The target is a bacterial toxin, or possibly one domain of it. Its site is a mostly helical surface with a strand along one edge, where leucines and alanines lie among charged and polar side chains.

Target sequence: MSRADFTVVLSELAALDLADILQYTLEQWGERQMNLYAAKLNRGVRQLAANPQLGKPREDWFPGCRCFPVEHHLALYAVVEHEVRIARFFHERVDVPRHLP

The starting design is a helical minibinder of 94 residues: MTLKELLKKYWKILINVLTILISVLDEEQFKKLFPKVLKRVYEKFSEKSGGFSPIDFVESALEALEESDFDDEEQKEKIREGFKNYIKELKEQQ

The two are predicted to dock like this:
Amino acid sequence: MSRADFTVVLSELAALDLADILQYTLEQWGERQMNLYAAKLNRGVRQLAANPQLGKPREDWFPGCRCFPVEHHLALYAVVEHEVRIARFFHERVDVPRHLP
Amino acid sequence: MTLKELLKKYWKILINVLTILISVLDEEQFKKLFPKVLKRVYEKFSEKSGGFSPIDFVESALEALEESDFDDEEQKEKIREGFKNYIKELKEQQ
Repeated sequence: MSRADFTVVLSELAALDLADILQYTLEQWGERQMNLYAAKLNRGVRQLAANPQLGKPREDWFPGCRCFPVEHHLALYAVVEHEVRIARFFHERVDVPRHLP
Repeated sequence: MTLKELLKKYWKILINVLTILISVLDEEQFKKLFPKVLKRVYEKFSEKSGGFSPIDFVESALEALEESDFDDEEQKEKIREGFKNYIKELKEQQ
């Protein structure tokens, strides 16, 4: 069952967001905490891969957008065919419309 | 050079490696492998006085994978293939 997960694809912007999050965590709290946080972000991504419907629809942000909280961040994604395409990772306190095109 | 500085210098390579891992691993597997990848990367960097390359980065990740003891060989093979394909791509850019 869980082995039939959706394929996860990160956009270039999502990858840059992830890099920024992990670099900040490393600088503020060290390698151990960065590794633990990366694992928690991965857990959230795998939850979406197993059940893409978990995220809240946010068509007002962009067409097909869903959002799903992962720890202190918000994953913005869309489901296309059998793929979960992660568009962005924003901090939970970010005003998303201000940071979208 | 610190680990922070090394990761910043090679952040695009790091993200490609991370994308491969996240696409395949569950949380428990990720928690075991990702720190070993970073440790192996830093060890390889420390051994090579000024000659560390993007290929060295990904080869270090592959070494960490091969030393791991996954229960699911299919997942391990998917990651191995991903790393090897990425190494091939990097070599073609040189």

All structures and binding outcomes here are computer predictions, and none has been measured.

K4F, when placed in the starting design, leaves predicted binding about where it was. Lys4, in the binder's first helix, lies against target Leu26 and Glu27 and hydrogen-bonds to the backbone of that glutamate. Phenylalanine keeps both neighbours but gives up the bond, which suggests that the bond is dispensable. The edit is not kept.

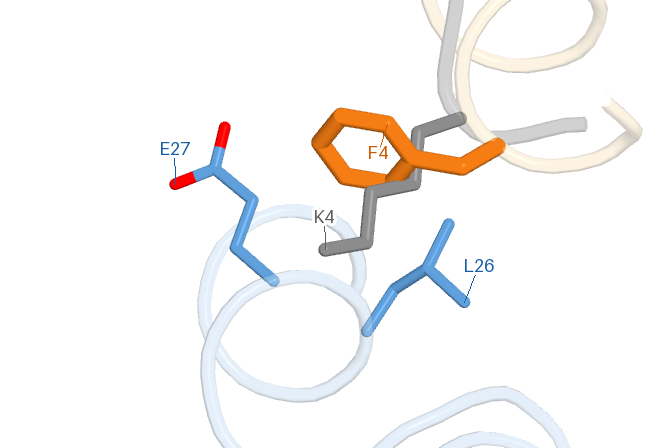
K4F beside target Leu26 and Glu27, with the old side chain in gray, the new one in orange and target residues in blue. Dashes in these pictures mark polar contacts in a single prediction; only those that persist from model to model count as bonds in the text.

The K31L variant's predicted engagement with the target remains about steady. Lys31, in the binder's third helix, rests on target Ala39, and leucine reaches target Leu36 as well. The extra nonpolar contact brings no evident benefit, so the starting design remains the running best.

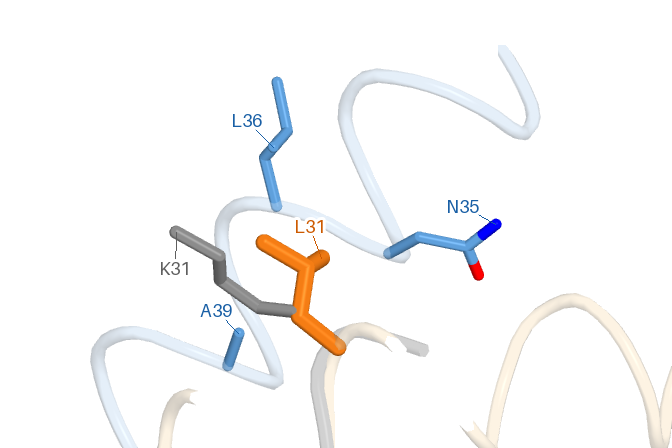
K31L with target Asn35, Leu36 and Ala39.

After E27A, the computed affinity is lower. Glu27, also in the binder's third helix, contacts target Ala39 and forms a salt bridge with target Arg43. Alanine has neither the charge nor the reach for that pairing, a plausible cause of the loss, though the variant cannot be placed reliably on the target. Glutamate stays.

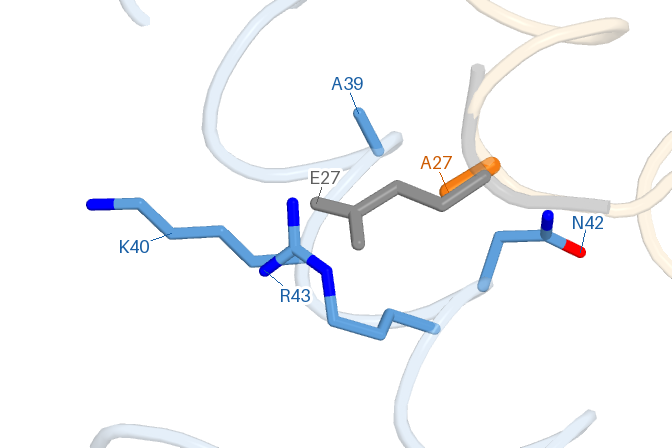
E27A with target Ala39, Lys40, Asn42 and Arg43.

Placed in the running best, W11V shifts predicted binding unfavorably. Trp11, in the binder's second helix, leans on target Leu16. The variant's binding geometry is uncertain, but a short, branched valine may fail to span the gap to the target, and it is also a poor helix former. The edit is dropped.

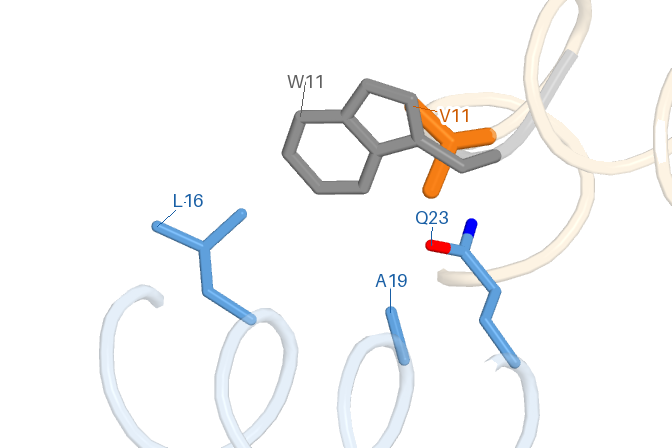
W11V laid onto the earlier design's pose, with target Leu16, Ala19 and Gln23.

The L18N variant's engagement is predicted to fade. The binder's Leu18, in the second helix, only grazes target Leu18 and Leu22, and no dependable pose emerges with asparagine. A polar amide probably suits these greasy neighbours poorly, even where the original contact is light. Leucine is retained.

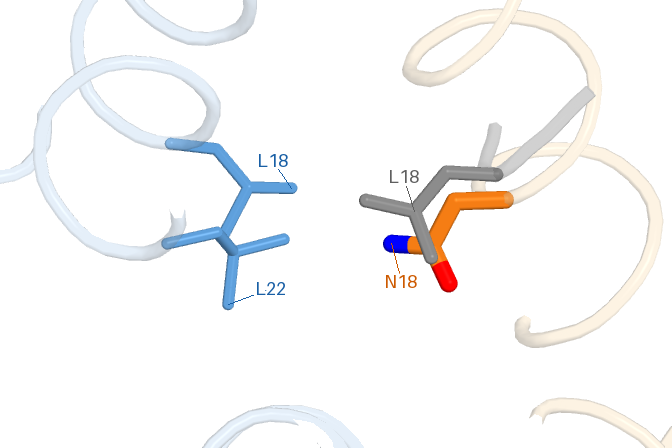
L18N with target Leu18 and Leu22.

After I15F, the modelled affinity is lower. Ile15, in the binder's second helix, sits against target Ala15 and Ala19. Such small residues let a helix approach closely and may leave no room for a phenyl ring, although the variant's pose is too uncertain to show a clash. The running best is unchanged.

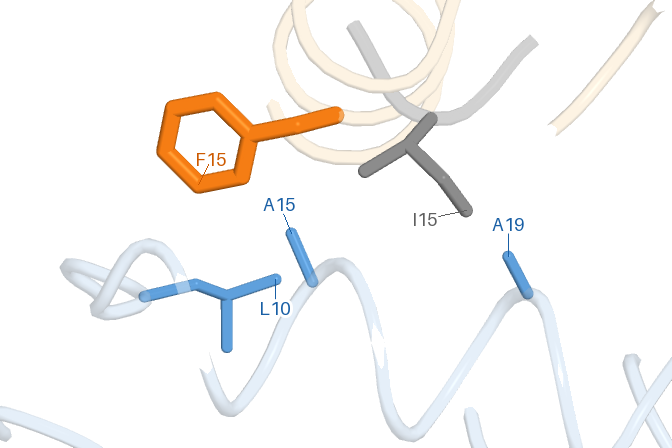
I15F with target Leu10, Ala15 and Ala19.

S23T shifts predicted binding favorably. Ser23, near the end of the binder's second helix, makes a backbone hydrogen bond with target Arg46. Threonine keeps it and adds a contact with Val8 on the target's strand, so its extra methyl group may supply useful nonpolar packing. Nearby, binder Leu18 settles onto target Leu22, and binder Ile22 trades target Val45 for Leu41. This variant becomes the running best.

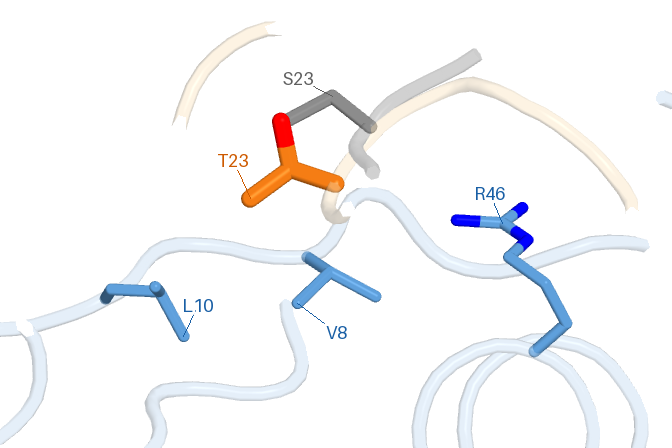
S23T with target Val8, Leu10 and Arg46.

The W11K variant's predicted engagement intensifies greatly. In the running best, binder Trp11 lies against target Leu22 and Gln23. Lysine instead runs along target Ala19 and Gln23 and forms a salt bridge with target Asp20. Binder Ile15 gains target Leu16, binder Phe34 moves from target Met34 and Asn35 to Leu22, and binder Leu38 leaves target Glu31. The new charge pair is the likeliest source of the gain, though the repacking may contribute. W11K is carried forward with S23T.

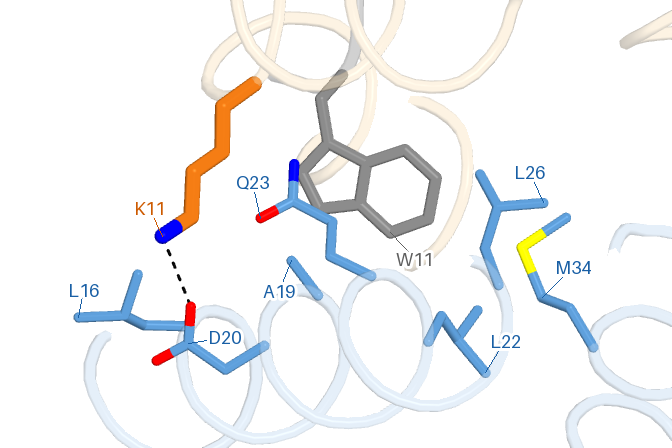
W11K with target residues including Leu16, Ala19, Asp20, Leu22 and Gln23.

After V24A, the computed affinity is higher. Val24, at the end of the binder's second helix, only brushes target Arg46, and alanine has no consistent contact with the target. The contacts do not explain the improvement. The edit joins the running best.

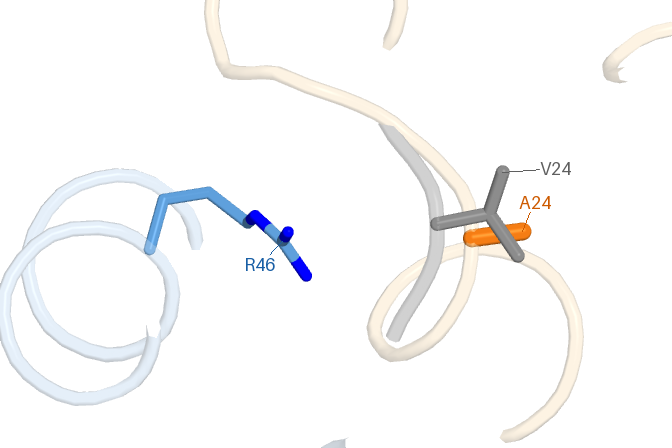
V24A with target Arg46.

F30Q, placed in the running best, shifts predicted binding sharply for the worse. Phe30, in the binder's third helix, covers target Ala38, Ala39 and Asn42. A flat ring is well suited to lying over small residues on a helix, and flexible, polar glutamine probably cannot replace that cover. The variant has no trustworthy pose and is set aside.

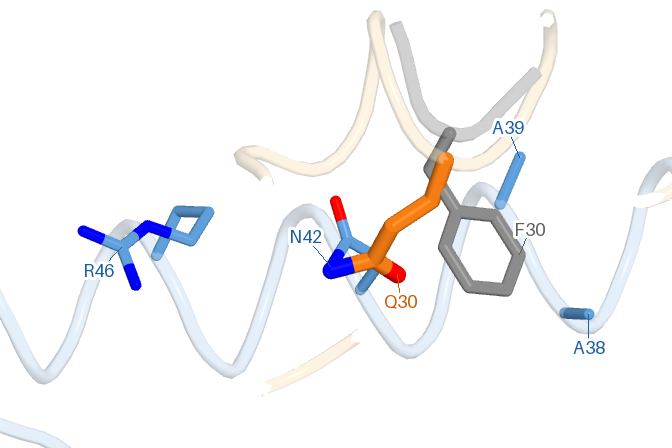
F30Q laid onto the earlier design's pose, with target Ala38, Ala39, Asn42 and Arg46.

The K11F variant's modelled engagement fades markedly. Phenylalanine touches target Ala19, Leu22 and Gln23, but the salt bridge from binder Lys11 to target Asp20 is gone. Binder Leu7 also loses a backbone hydrogen bond with target Gln23, and binder Phe34 leaves target Leu22. Taken with the tryptophan and valine results, this suggests that reach helps at position 11 and that aromatic packing is no substitute for a positive charge. Lysine stays.

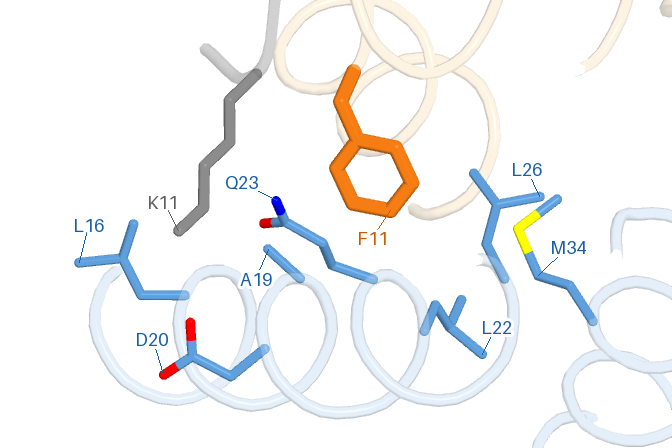
K11F with target residues including Ala19, Asp20, Leu22 and Gln23.

After I22F, the predicted affinity is higher. Ile22, in the binder's second helix, contacts target Leu18, Asn42 and Val45, with a backbone hydrogen bond to Asn42. Phenylalanine keeps these, extends to target Leu10 and Leu41, and adds a backbone bond with target Arg46. The ring seems to fill a hydrophobic recess more completely than isoleucine does.

Around it, binder Leu18 gains target Ala19, binder Thr23 gains target Leu10, and binder Leu25 forms a backbone bond with target Arg46. Binder Phe30 and Phe34 lose target Asn42 and Ala38, respectively. The edit is carried forward.

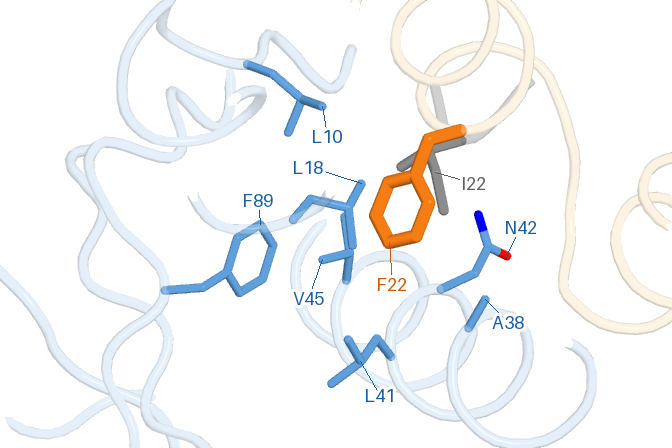
I22F with target residues including Leu10, Leu18, Leu41, Asn42 and Val45.

Placed in the running best, I15A moves computed binding in a favorable direction. Binder Ile15 touches target Ala15, Leu16 and Ala19, and alanine gives up Ala19. Binder Leu14 takes over from binder Leu18 against that same target residue. Binder Lys11 trades target Gln23 for Leu16, and binder Phe30 regains target Asn42 as binder Phe22 loses its backbone bond there. Since phenylalanine does worse than isoleucine at position 15 and alanine does better, a small side chain probably lets the helices fit more comfortably. The edit is kept.

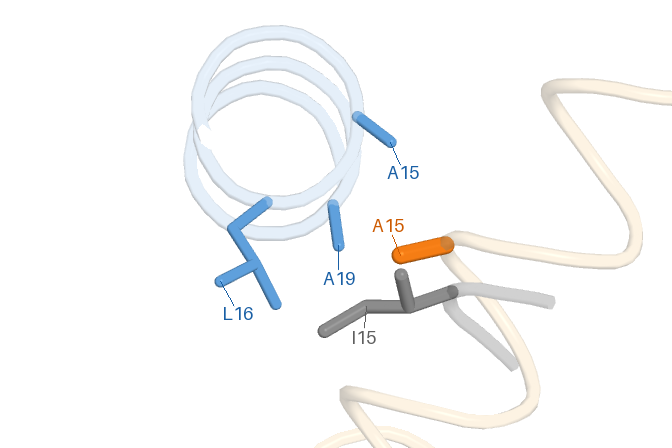
I15A with target Ala15, Leu16 and Ala19.

The K4R variant's engagement is expected to hold about steady. Arginine lies on target Leu26 and Glu27 as binder Lys4 does, but lacks the backbone hydrogen bond that the lysine now makes with target Gln23. As with phenylalanine, the packing survives and a lost bond seems to cost little. The running best keeps lysine.

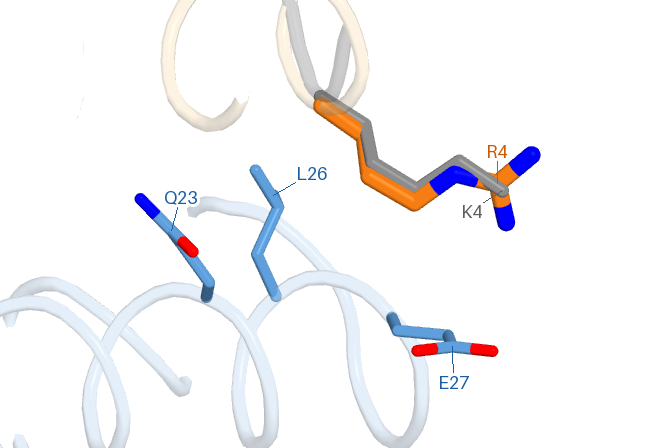
K4R with target Gln23, Leu26 and Glu27.

After T19Y, the modelled affinity is about the same. Thr19, in the binder's second helix, skims target Leu10 and Ala15, while tyrosine makes fuller contact with Leu10. Binder Leu18 regains target Ala19, but binder Thr23 loses its backbone bond with target Arg46. The gains and the loss may cancel, and the edit is not adopted.

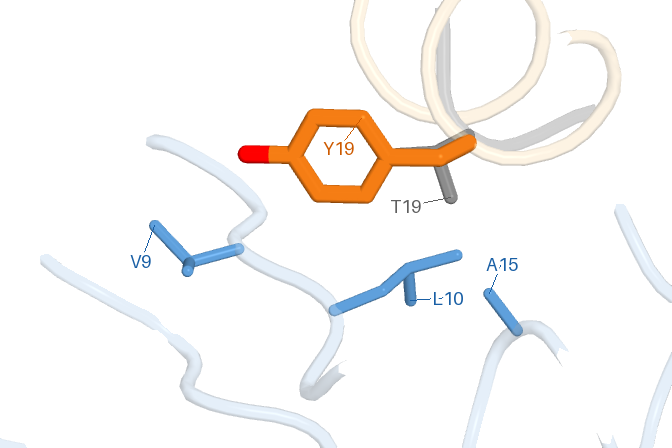
T19Y with target Val9, Leu10 and Ala15.

L18Y, when placed in the running best, causes a large unfavorable shift in predicted binding. Tyrosine keeps the leucine's contacts with target Leu18 and Leu22 and reaches target Ala38. Binder Lys11 and Thr19 gain target Gln23 and Leu10, respectively, and binder Phe22 recovers its backbone bond with target Asn42, while binder Leu14 leaves target Ala19. These contacts alone do not explain the drop. Together with the asparagine result, it suggests that this leucine patch tolerates polar groups poorly, and the ring's bulk may add strain. The edit is dropped.

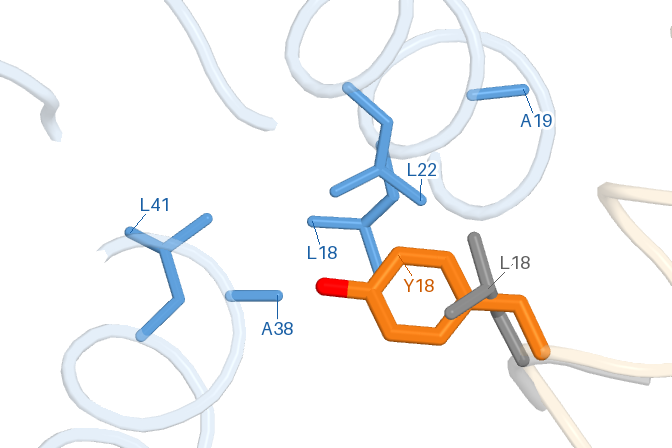
L18Y with target Leu18, Ala19, Leu22, Ala38 and Leu41.

The best design overall is W11K+I15A+I22F+S23T+V24A. It is predicted to bind far better than the starting design, and its interface is modelled with confidence.

Final sequence: MTLKELLKKYKKILANVLTILFTALDEEQFKKLFPKVLKRVYEKFSEKSGGFSPIDFVESALEALEESDFDDEEQKEKIREGFKNYIKELKEQQ

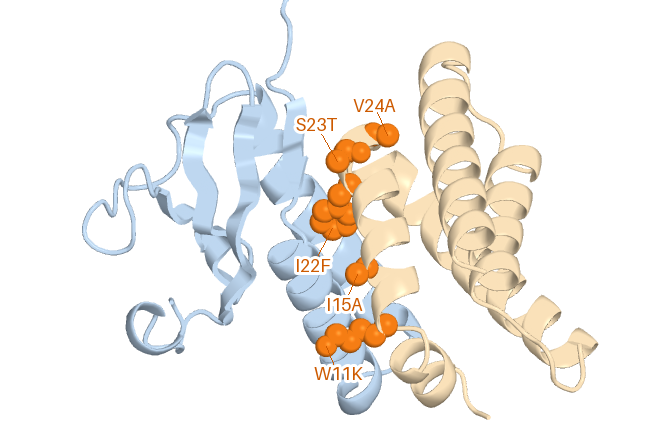
The whole final complex, with the target in pale blue, the binder in pale orange and the side chains that differ from the start as orange spheres.

The predictions favor a binder whose second helix matches the target in both charge and size. That means lysine at position 11 to pair with target Asp20, a small alanine at 15 against target Ala15 and Leu16, and leucine at 18 on target Leu18 and Leu22. Further along, they favor phenylalanine at 22 among target Leu18, Leu41 and Val45, threonine at 23 beside target Val8, and, for reasons that remain unclear, alanine at 24. From the third helix, they favor glutamate at 27 opposite target Arg43 and phenylalanine at 30 over target Ala38 and Ala39.

Binder positions 4, 19 and 31 tolerate the replacements tried without a predicted gain. The changes to avoid, by these predictions, are a hydrophobic residue in place of Lys11, a bulky ring at 15, a polar or oversized side chain at 18, removal of the acid at 27, and a polar replacement for the ring at 30.